Mutational analysis of a minibinder against a UVR domain-containing protein

The target was a UVR domain-containing protein from unclassified Acidobacteriota.

Target sequence: MPTAARIDVLLSILNATDVGTLDSVADKLRQVQEELRDLDRPELAERAGEAVAALRRGDLLEFKRARAFLQSKIGHLR

Starting binder sequence: SKKEELLKLGIKIAKSARGLMPPESVEESIDVLEEDLKEVEEHPEEPLSEKIREDINDGYILALIAAERDPEKFEGLAEEYRELMREVLS

Predicted structure:
Amino acid sequence: MPTAARIDVLLSILNATDVGTLDSVADKLRQVQEELRDLDRPELAERAGEAVAALRRGDLLEFKRARAFLQSKIGHLR
Amino acid sequence: SKKEELLKLGIKIAKSARGLMPPESVEESIDVLEEDLKEVEEHPEEPLSEKIREDINDGYILALIAAERDPEKFEGLAEEYRELMREVLS
């Protein structure tokens, strides 16, 4: 898959609004994390991992901050 | 309107979830959704902004966290929120 298409998929996952369960949200963020590692962006992958951890401890505020950071940084990869 | 019904439900869920997650997260969610409700009430014919759409999604994530921690109280509310969200954001 071309790099630009991979970036669009990541943004689509981050922008998703109908996920069904908390486990599904966490799984989608882990998918983002692994893709960012594969794109050689380990610092962004680490931030995605922090978003998962925040979600698991119920820290919605930290989750929102991490998601916003990722949306911004991933959007600039296009 | 369905938009108002959804935001009111999100506020209700967040207020009911006090004690289940960090209080900063709950109170921020209440404040944000109350601000969004006022905007929607004042401009009922306008499409939802991207900010409000994201805030609605965040309200659902809060409902999911609540449902994980107290399923008896929140599972039904989370499903009701999801149904309204699907209508409002479609």

All structures and outcomes described here were predicted by computation, and none was measured.

Round 1 introduced Glu68→Asp + Arg69→Val + Arg82→Glu into the starting binder, the initial baseline. Glu68 had touched target Leu22 and formed a salt bridge with Arg56, close to the like-charged Asp23. Arg69 had hydrogen-bonded to the target backbone at Arg56 and Arg57, and Arg82 had paired with target Asp18. The variant was predicted to bind far worse. Asp68 kept only target Leu22, Val69 had no stable partner, and Glu82 lay against target Val19. The combined loss of polar contacts was a plausible cause.

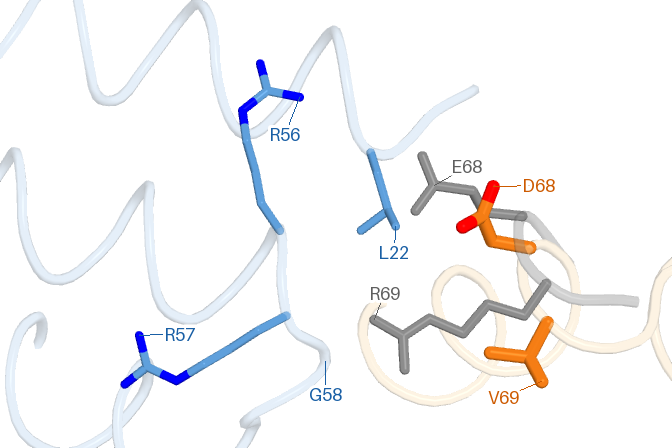
Glu68→Asp + Arg69→Val near target Leu22, Arg56 and Arg57, with old side chains in gray, new ones in orange and target residues in blue. These views use one predicted model apiece and draw its polar contacts as dashes; some don't hold up in repeat predictions, and the text doesn't count them.

Round 2 tested Glu28→Met + Ile61→Lys. Glu28 had touched target Leu61 and paired with Lys64, while Ile61 had rested on target Leu60 and Phe63. The pair was predicted to be severely damaging. Met28 kept the leucine contact without the salt bridge. Lys61 hydrogen-bonded to the target backbone at Thr17 and Asp18 and touched Leu22 and Phe63, but lay near target Arg67. A positive charge among hydrophobic groups and beside an arginine was probably costly.

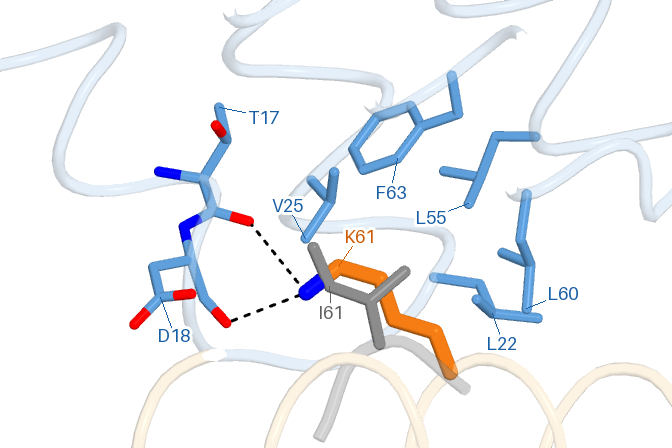
Ile61→Lys with target Thr17, Asp18, Leu22, Leu60 and Phe63.

In round 3, the mutations were Glu28→Asp + Asn57→Met + Leu64→Asp. Glu28 had engaged target Leu61 and Lys64, Asn57 had touched target Thr17, and Leu64 had covered target Thr21 and Leu22. Predicted binding was much worse. Asp28 and Met57 retained their partners, whereas Asp64 traded its packing for a hydrogen bond to the backbone of target Leu22. This suggested, without isolating it, that a short charged side chain suited position 64 poorly.

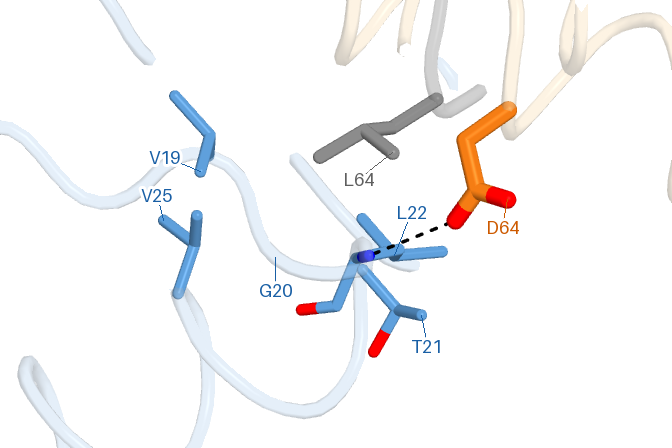
Leu64→Asp beside target Val19, Gly20, Thr21 and Leu22.

Round 4 made the single mutation Asp58→Glu, at a residue that had formed salt bridges with target Lys64 and Arg67. It was predicted to be strongly damaging. Glu58 preserved both bridges, although packing was lost elsewhere, including that of binder Glu54 against target Arg67. The extra methylene may have disturbed the fit, but the contacts did not clearly explain so large an effect.

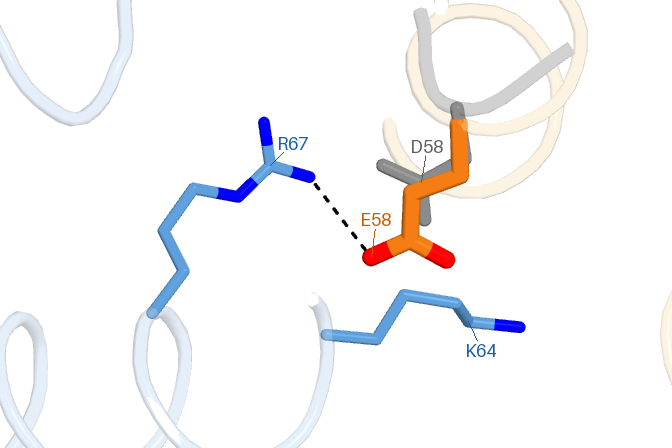
Asp58→Glu with target Lys64 and Arg67.

Round 5 examined Glu68→Arg. The glutamate had lain against target Leu22, attracted by target Arg56 but close to the acidic Asp23. This design was predicted to bind better and became the baseline. Arg68 kept the leucine contact and formed a salt bridge with target Asp23, while binder Glu54 gained a hydrogen bond to target Gln71. Replacing repulsion with attraction apparently outweighed the loss of the original salt bridge.

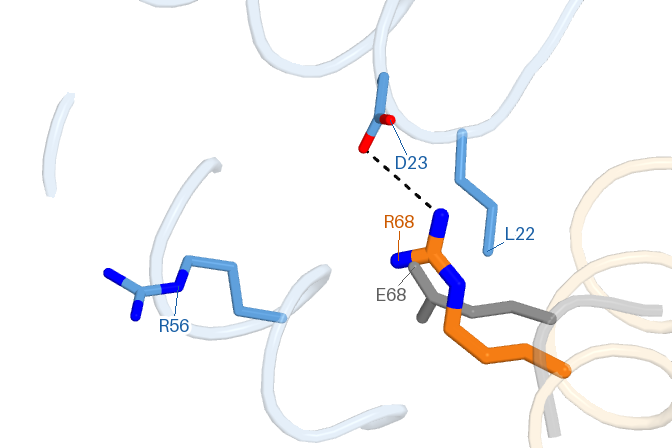
Glu68→Arg with target Leu22, Asp23 and Arg56.

Round 6 combined Asp58→Phe + Ile65→Val. In the new baseline, Asp58 had touched target Lys64 and paired with Arg67, and Ile65 had contacted target Leu22 and Gly58. The combination was predicted to bind far worse. Phe58 lay against target Phe63, Lys64 and Arg67 but could not balance their positive charge, and the smaller Val65 no longer reached target Gly58. Either loss could have contributed.

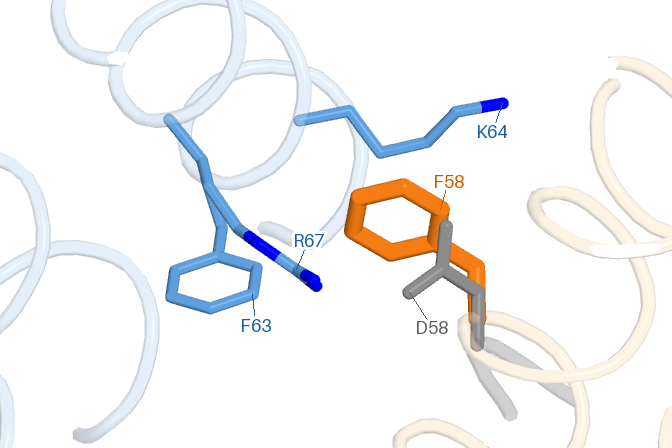
Asp58→Phe with target Phe63, Lys64 and Arg67.

Leu64→Glu, in round 7, replaced the binder leucine that rested on target Thr21 and Leu22. The mutation was predicted to be highly damaging. Glu64 kept both contacts, but binder Tyr60 and Ile61 lost theirs with target Val19. As with aspartate here, the likely problem was a carboxylate partly shielded from water, against a target loop flanked by the acidic Asp18 and Asp23.

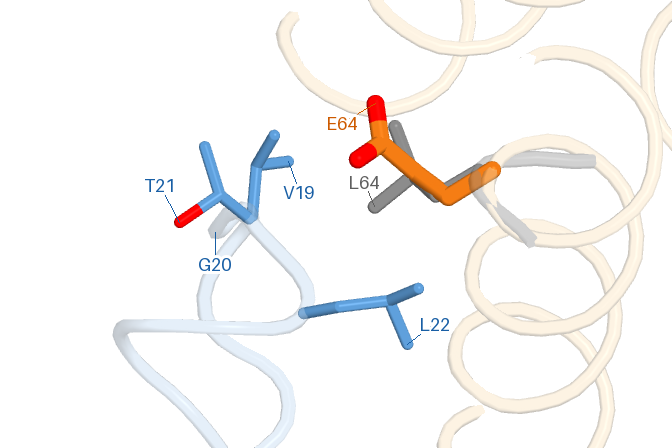
Leu64→Glu beside target Val19, Gly20, Thr21 and Leu22.

Round 8 comprised Ser25→Asn + Ile65→Trp + Arg69→Gln. Ser25 had hydrogen-bonded to target Asp59 and to the backbone of Leu60 and Leu61. Ile65 had touched target Leu22 and Gly58, and Arg69 had bonded to the backbone of target Arg57. The variant was predicted to bind worse. Asn25 kept the backbone bonds but not the bond to target Asp59, Trp65 added contact with target Arg57, and Gln69 had no lasting partner. Binder Ile61 also left target Leu60, suggesting that the added bulk disturbed neighboring packing.

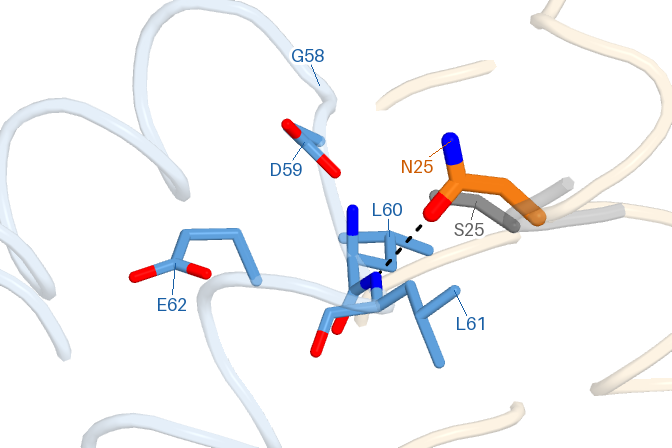
Ser25→Asn near target Asp59, Leu60 and Leu61.

Round 9 tested Ser25→Ile alone, replacing the hydroxyl-bearing residue bonded to target Asp59, Leu60 and Leu61. This was predicted to be damaging. Ile25 touched target Leu60 but made none of those hydrogen bonds, and binder Glu28 lost contact with target Leu61. Hydrophobic contact seemed a poor substitute for a small polar group at the start of this target helix.

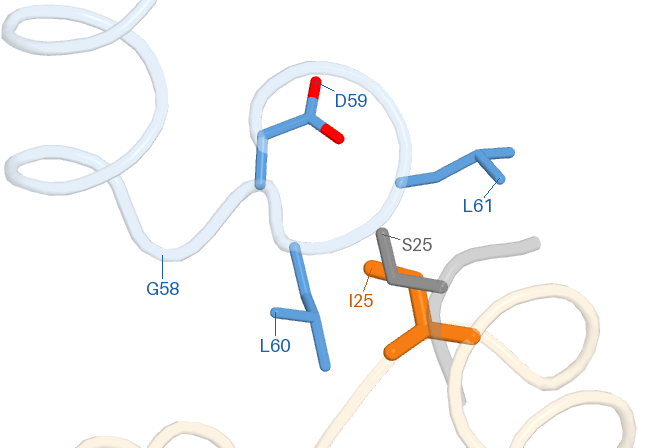
Ser25→Ile near target Gly58, Asp59, Leu60 and Leu61.

In round 10, Arg69→Phe changed the residue that had hydrogen-bonded to the backbone of target Arg57. The mutation was predicted to be tolerated, with no clear gain, and was not carried forward. Phe69 settled against target Gly58. Glycine leaves the backbone accessible to a flat ring, and this packing may have offset the missing bond.

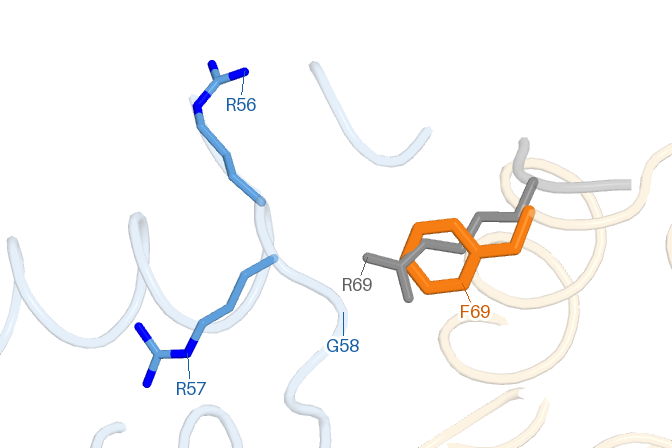
Arg69→Phe with target Arg56, Arg57 and Gly58.

Round 11 introduced Ser25→Leu at the serine that bonded to target Asp59 and the adjoining backbone. Much worse binding was predicted. Leu25 touched target Leu60 and Leu61 without hydrogen bonding, and binder Glu28 again lost target Leu61. Together with the isoleucine result, this implied that the site favored a compact hydrogen-bonding side chain despite the leucines around it.

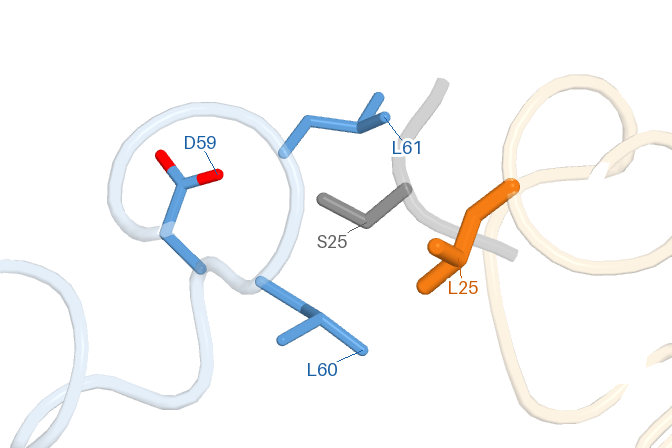
Ser25→Leu near target Asp59, Leu60 and Leu61.

Round 12 applied Glu54→Asp + Leu62→Val + Gly76→Asp. Glu54 had paired with target Arg67 and hydrogen-bonded to Gln71, Leu62 had touched target Leu60, and Gly76 had made no consistent contact. The design was predicted to bind worse. Asp54 lost both partners, Val62 kept its one, and Asp76 stayed off the interface. Shorter reach at position 54 was one possible cause, although looser packing at 62 or an effect of 76 on the fold could not be excluded.

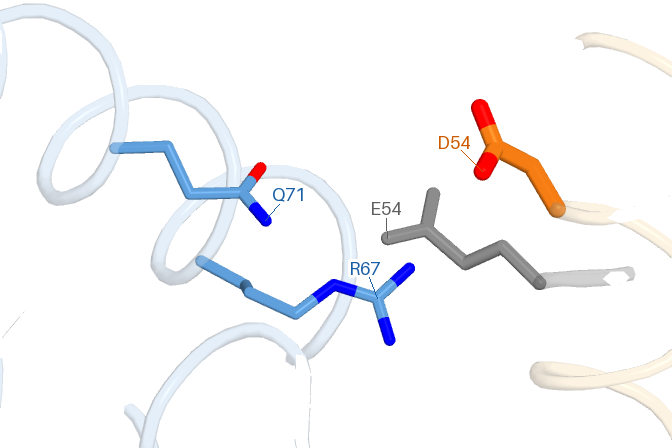
Glu54→Asp with target Arg67 and Gln71.

Ile61→Trp + Leu64→Arg + Arg68→Leu made up round 13. Ile61 had contacted target Val19, Leu60 and Phe63, Leu64 had covered target Thr21 and Leu22, and Arg68 had paired with target Asp23. The set was predicted to be severely damaging. The binder could not be placed reliably on the target, so no new contacts were assigned. Crowding by tryptophan and removal of the salt bridge remained conjectural explanations.

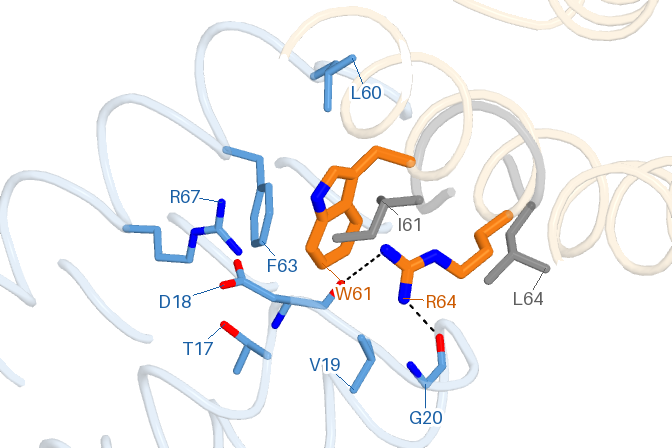
Ile61→Trp + Leu64→Arg with target Val19, Gly20, Leu60 and Phe63.

Round 14 paired Glu28→His + Leu64→Gln. Glu28 had touched target Leu61 and formed a salt bridge with Lys64, and Leu64 had rested on target Thr21 and Leu22. The pair was predicted to be advantageous and joined Arg68 in the baseline. His28 kept the leucine contact and hydrogen-bonded to target Lys64. Gln64 preserved the packing and added bonds to the target backbone at Gly20 and Leu22, while binder Arg68 shifted from target Leu22 to the backbone of Arg56. A neutral amide plausibly satisfied the loop without the cost of a charge, although His28 may have shared the credit.

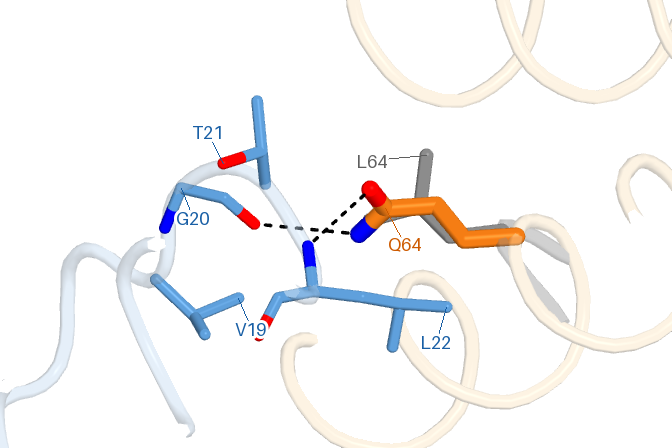
Leu64→Gln beside target Val19, Gly20, Thr21 and Leu22.

Round 15 tested Pro22→Ser + Glu54→Leu + Asn57→Ala. Pro22 had only grazed target Gly58, Glu54 had engaged target Arg67 and Gln71, and Asn57 had touched target Thr17 and Val19 and bonded to their backbone. The variant was predicted to bind better, and all three mutations entered the baseline. Ser22 had no persistent contact, Leu54 lay against target Arg67, and Ala57 still touched target Thr17 and Val19. Since polar bonds were lost, contacts alone did not explain the gain. Leucine and alanine favor helices and are easier to bury, which may have helped.

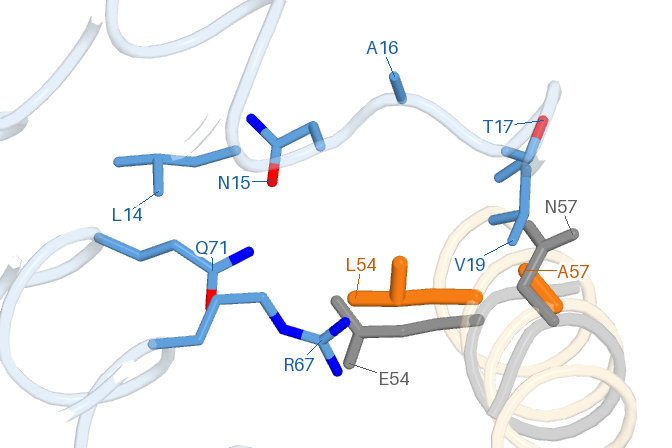
Glu54→Leu + Asn57→Ala with target Thr17, Val19, Arg67 and Gln71.

In round 16, Tyr60→Ser replaced a ring that had leaned on target Val19. Predicted binding was essentially unchanged, and the baseline was retained. Ser60 made only glancing contact with that valine, while binder Ile61 gained contact with target Leu22. Either the ring contributed little or the adjacent packing compensated for it.

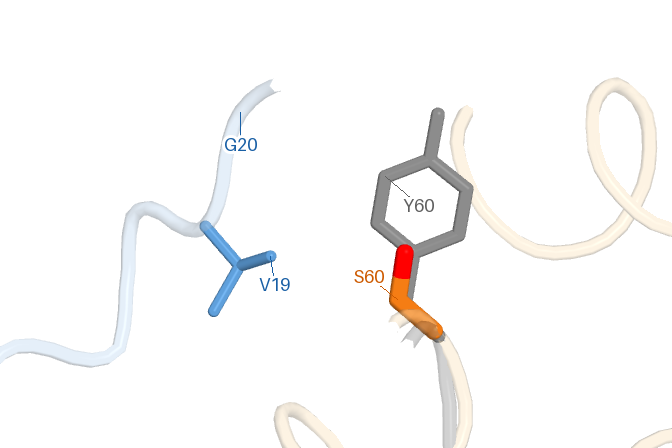
Tyr60→Ser with target Val19 and Gly20.

Round 17 introduced Ser16→Ala + Leu54→Glu + Ile61→Asp. Ser16 had lacked a stable target partner, Leu54 had touched target Arg67, and Ile61 had rested on target Leu60 and Phe63. The design was predicted to bind far worse, and no dependable arrangement of the complex emerged. Because earlier baselines had accommodated Glu54, the likeliest cause was the charge of Asp61 facing a hydrophobic patch.

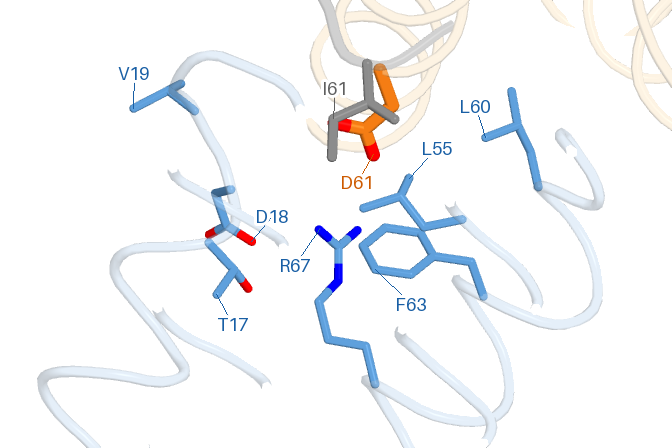
Ile61→Asp with target Val19, Leu55, Leu60 and Phe63.

Round 18 combined Leu62→Ile + Arg69→Ser. Leu62 had contacted target Leu60, and Arg69 had bonded to the backbone of target Arg57. These mutations were predicted to be strongly damaging. Ile62 kept its contact, whereas Ser69 no longer engaged the target. Unlike phenylalanine, serine offered no packing in exchange for the bond, which may have mattered, as may the different branching of isoleucine.

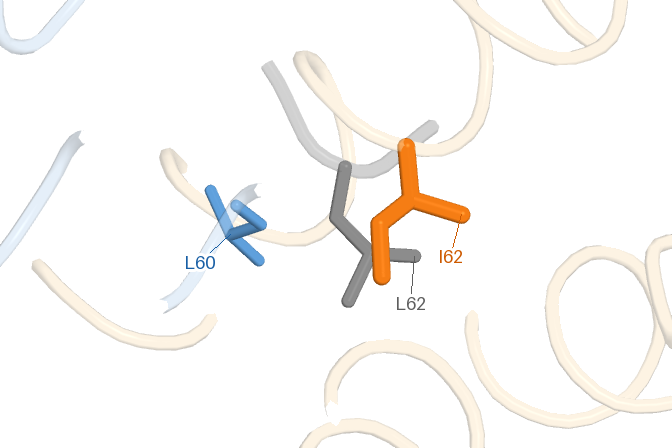
Leu62→Ile with target Leu60.

The best design was that of round 15, which was predicted to bind far better than the starting binder. It carried Pro22→Ser + Glu28→His + Glu54→Leu + Asn57→Ala + Leu64→Gln + Glu68→Arg.

Final binder sequence: SKKEELLKLGIKIAKSARGLMSPESVEHSIDVLEEDLKEVEEHPEEPLSEKIRLDIADGYILAQIAARRDPEKFEGLAEEYRELMREVLS

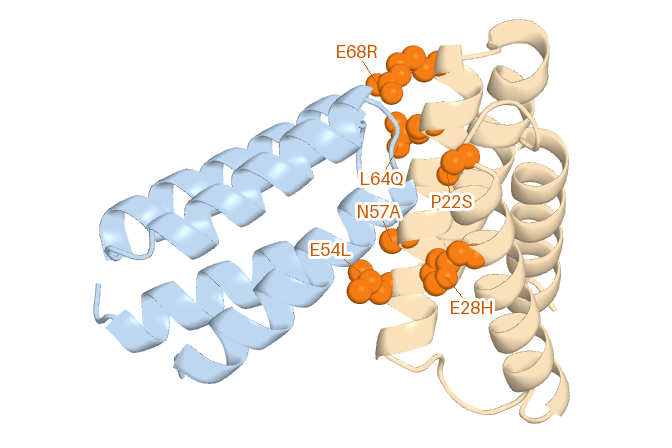
The final complex, with the target in pale blue, the binder in pale orange and side chains that differ from the start as orange spheres.

Overall, the predictions favored an interface carried mainly by the binder's third helix, with hydrophobic Ile61, Leu62 and Ile65 covering target Leu22, Leu60 and Phe63. Around this core, they favored aspartate at 58 opposite target Arg67 and, as parts of combined mutations, neutral glutamine at 64 and nonpolar residues at 54 and 57. Arginine was preferred to glutamate at 68, near target Asp23, although its contact in the final model was with the backbone of target Arg56. Position 69 appeared to need enough reach to meet the target, as arginine or phenylalanine, whereas the ring at 60 was dispensable. On the second helix, small polar Ser25 bonded to the target backbone, His28 to target Lys64, and Glu24 paired with target Arg65.

The predictions disfavored hydrophobic replacements at binder position 25, an acid at 64 and even a slight lengthening at 58. Charge or bulk at 61 and short side chains at 69 also appeared best avoided, although these were only examined alongside other mutations.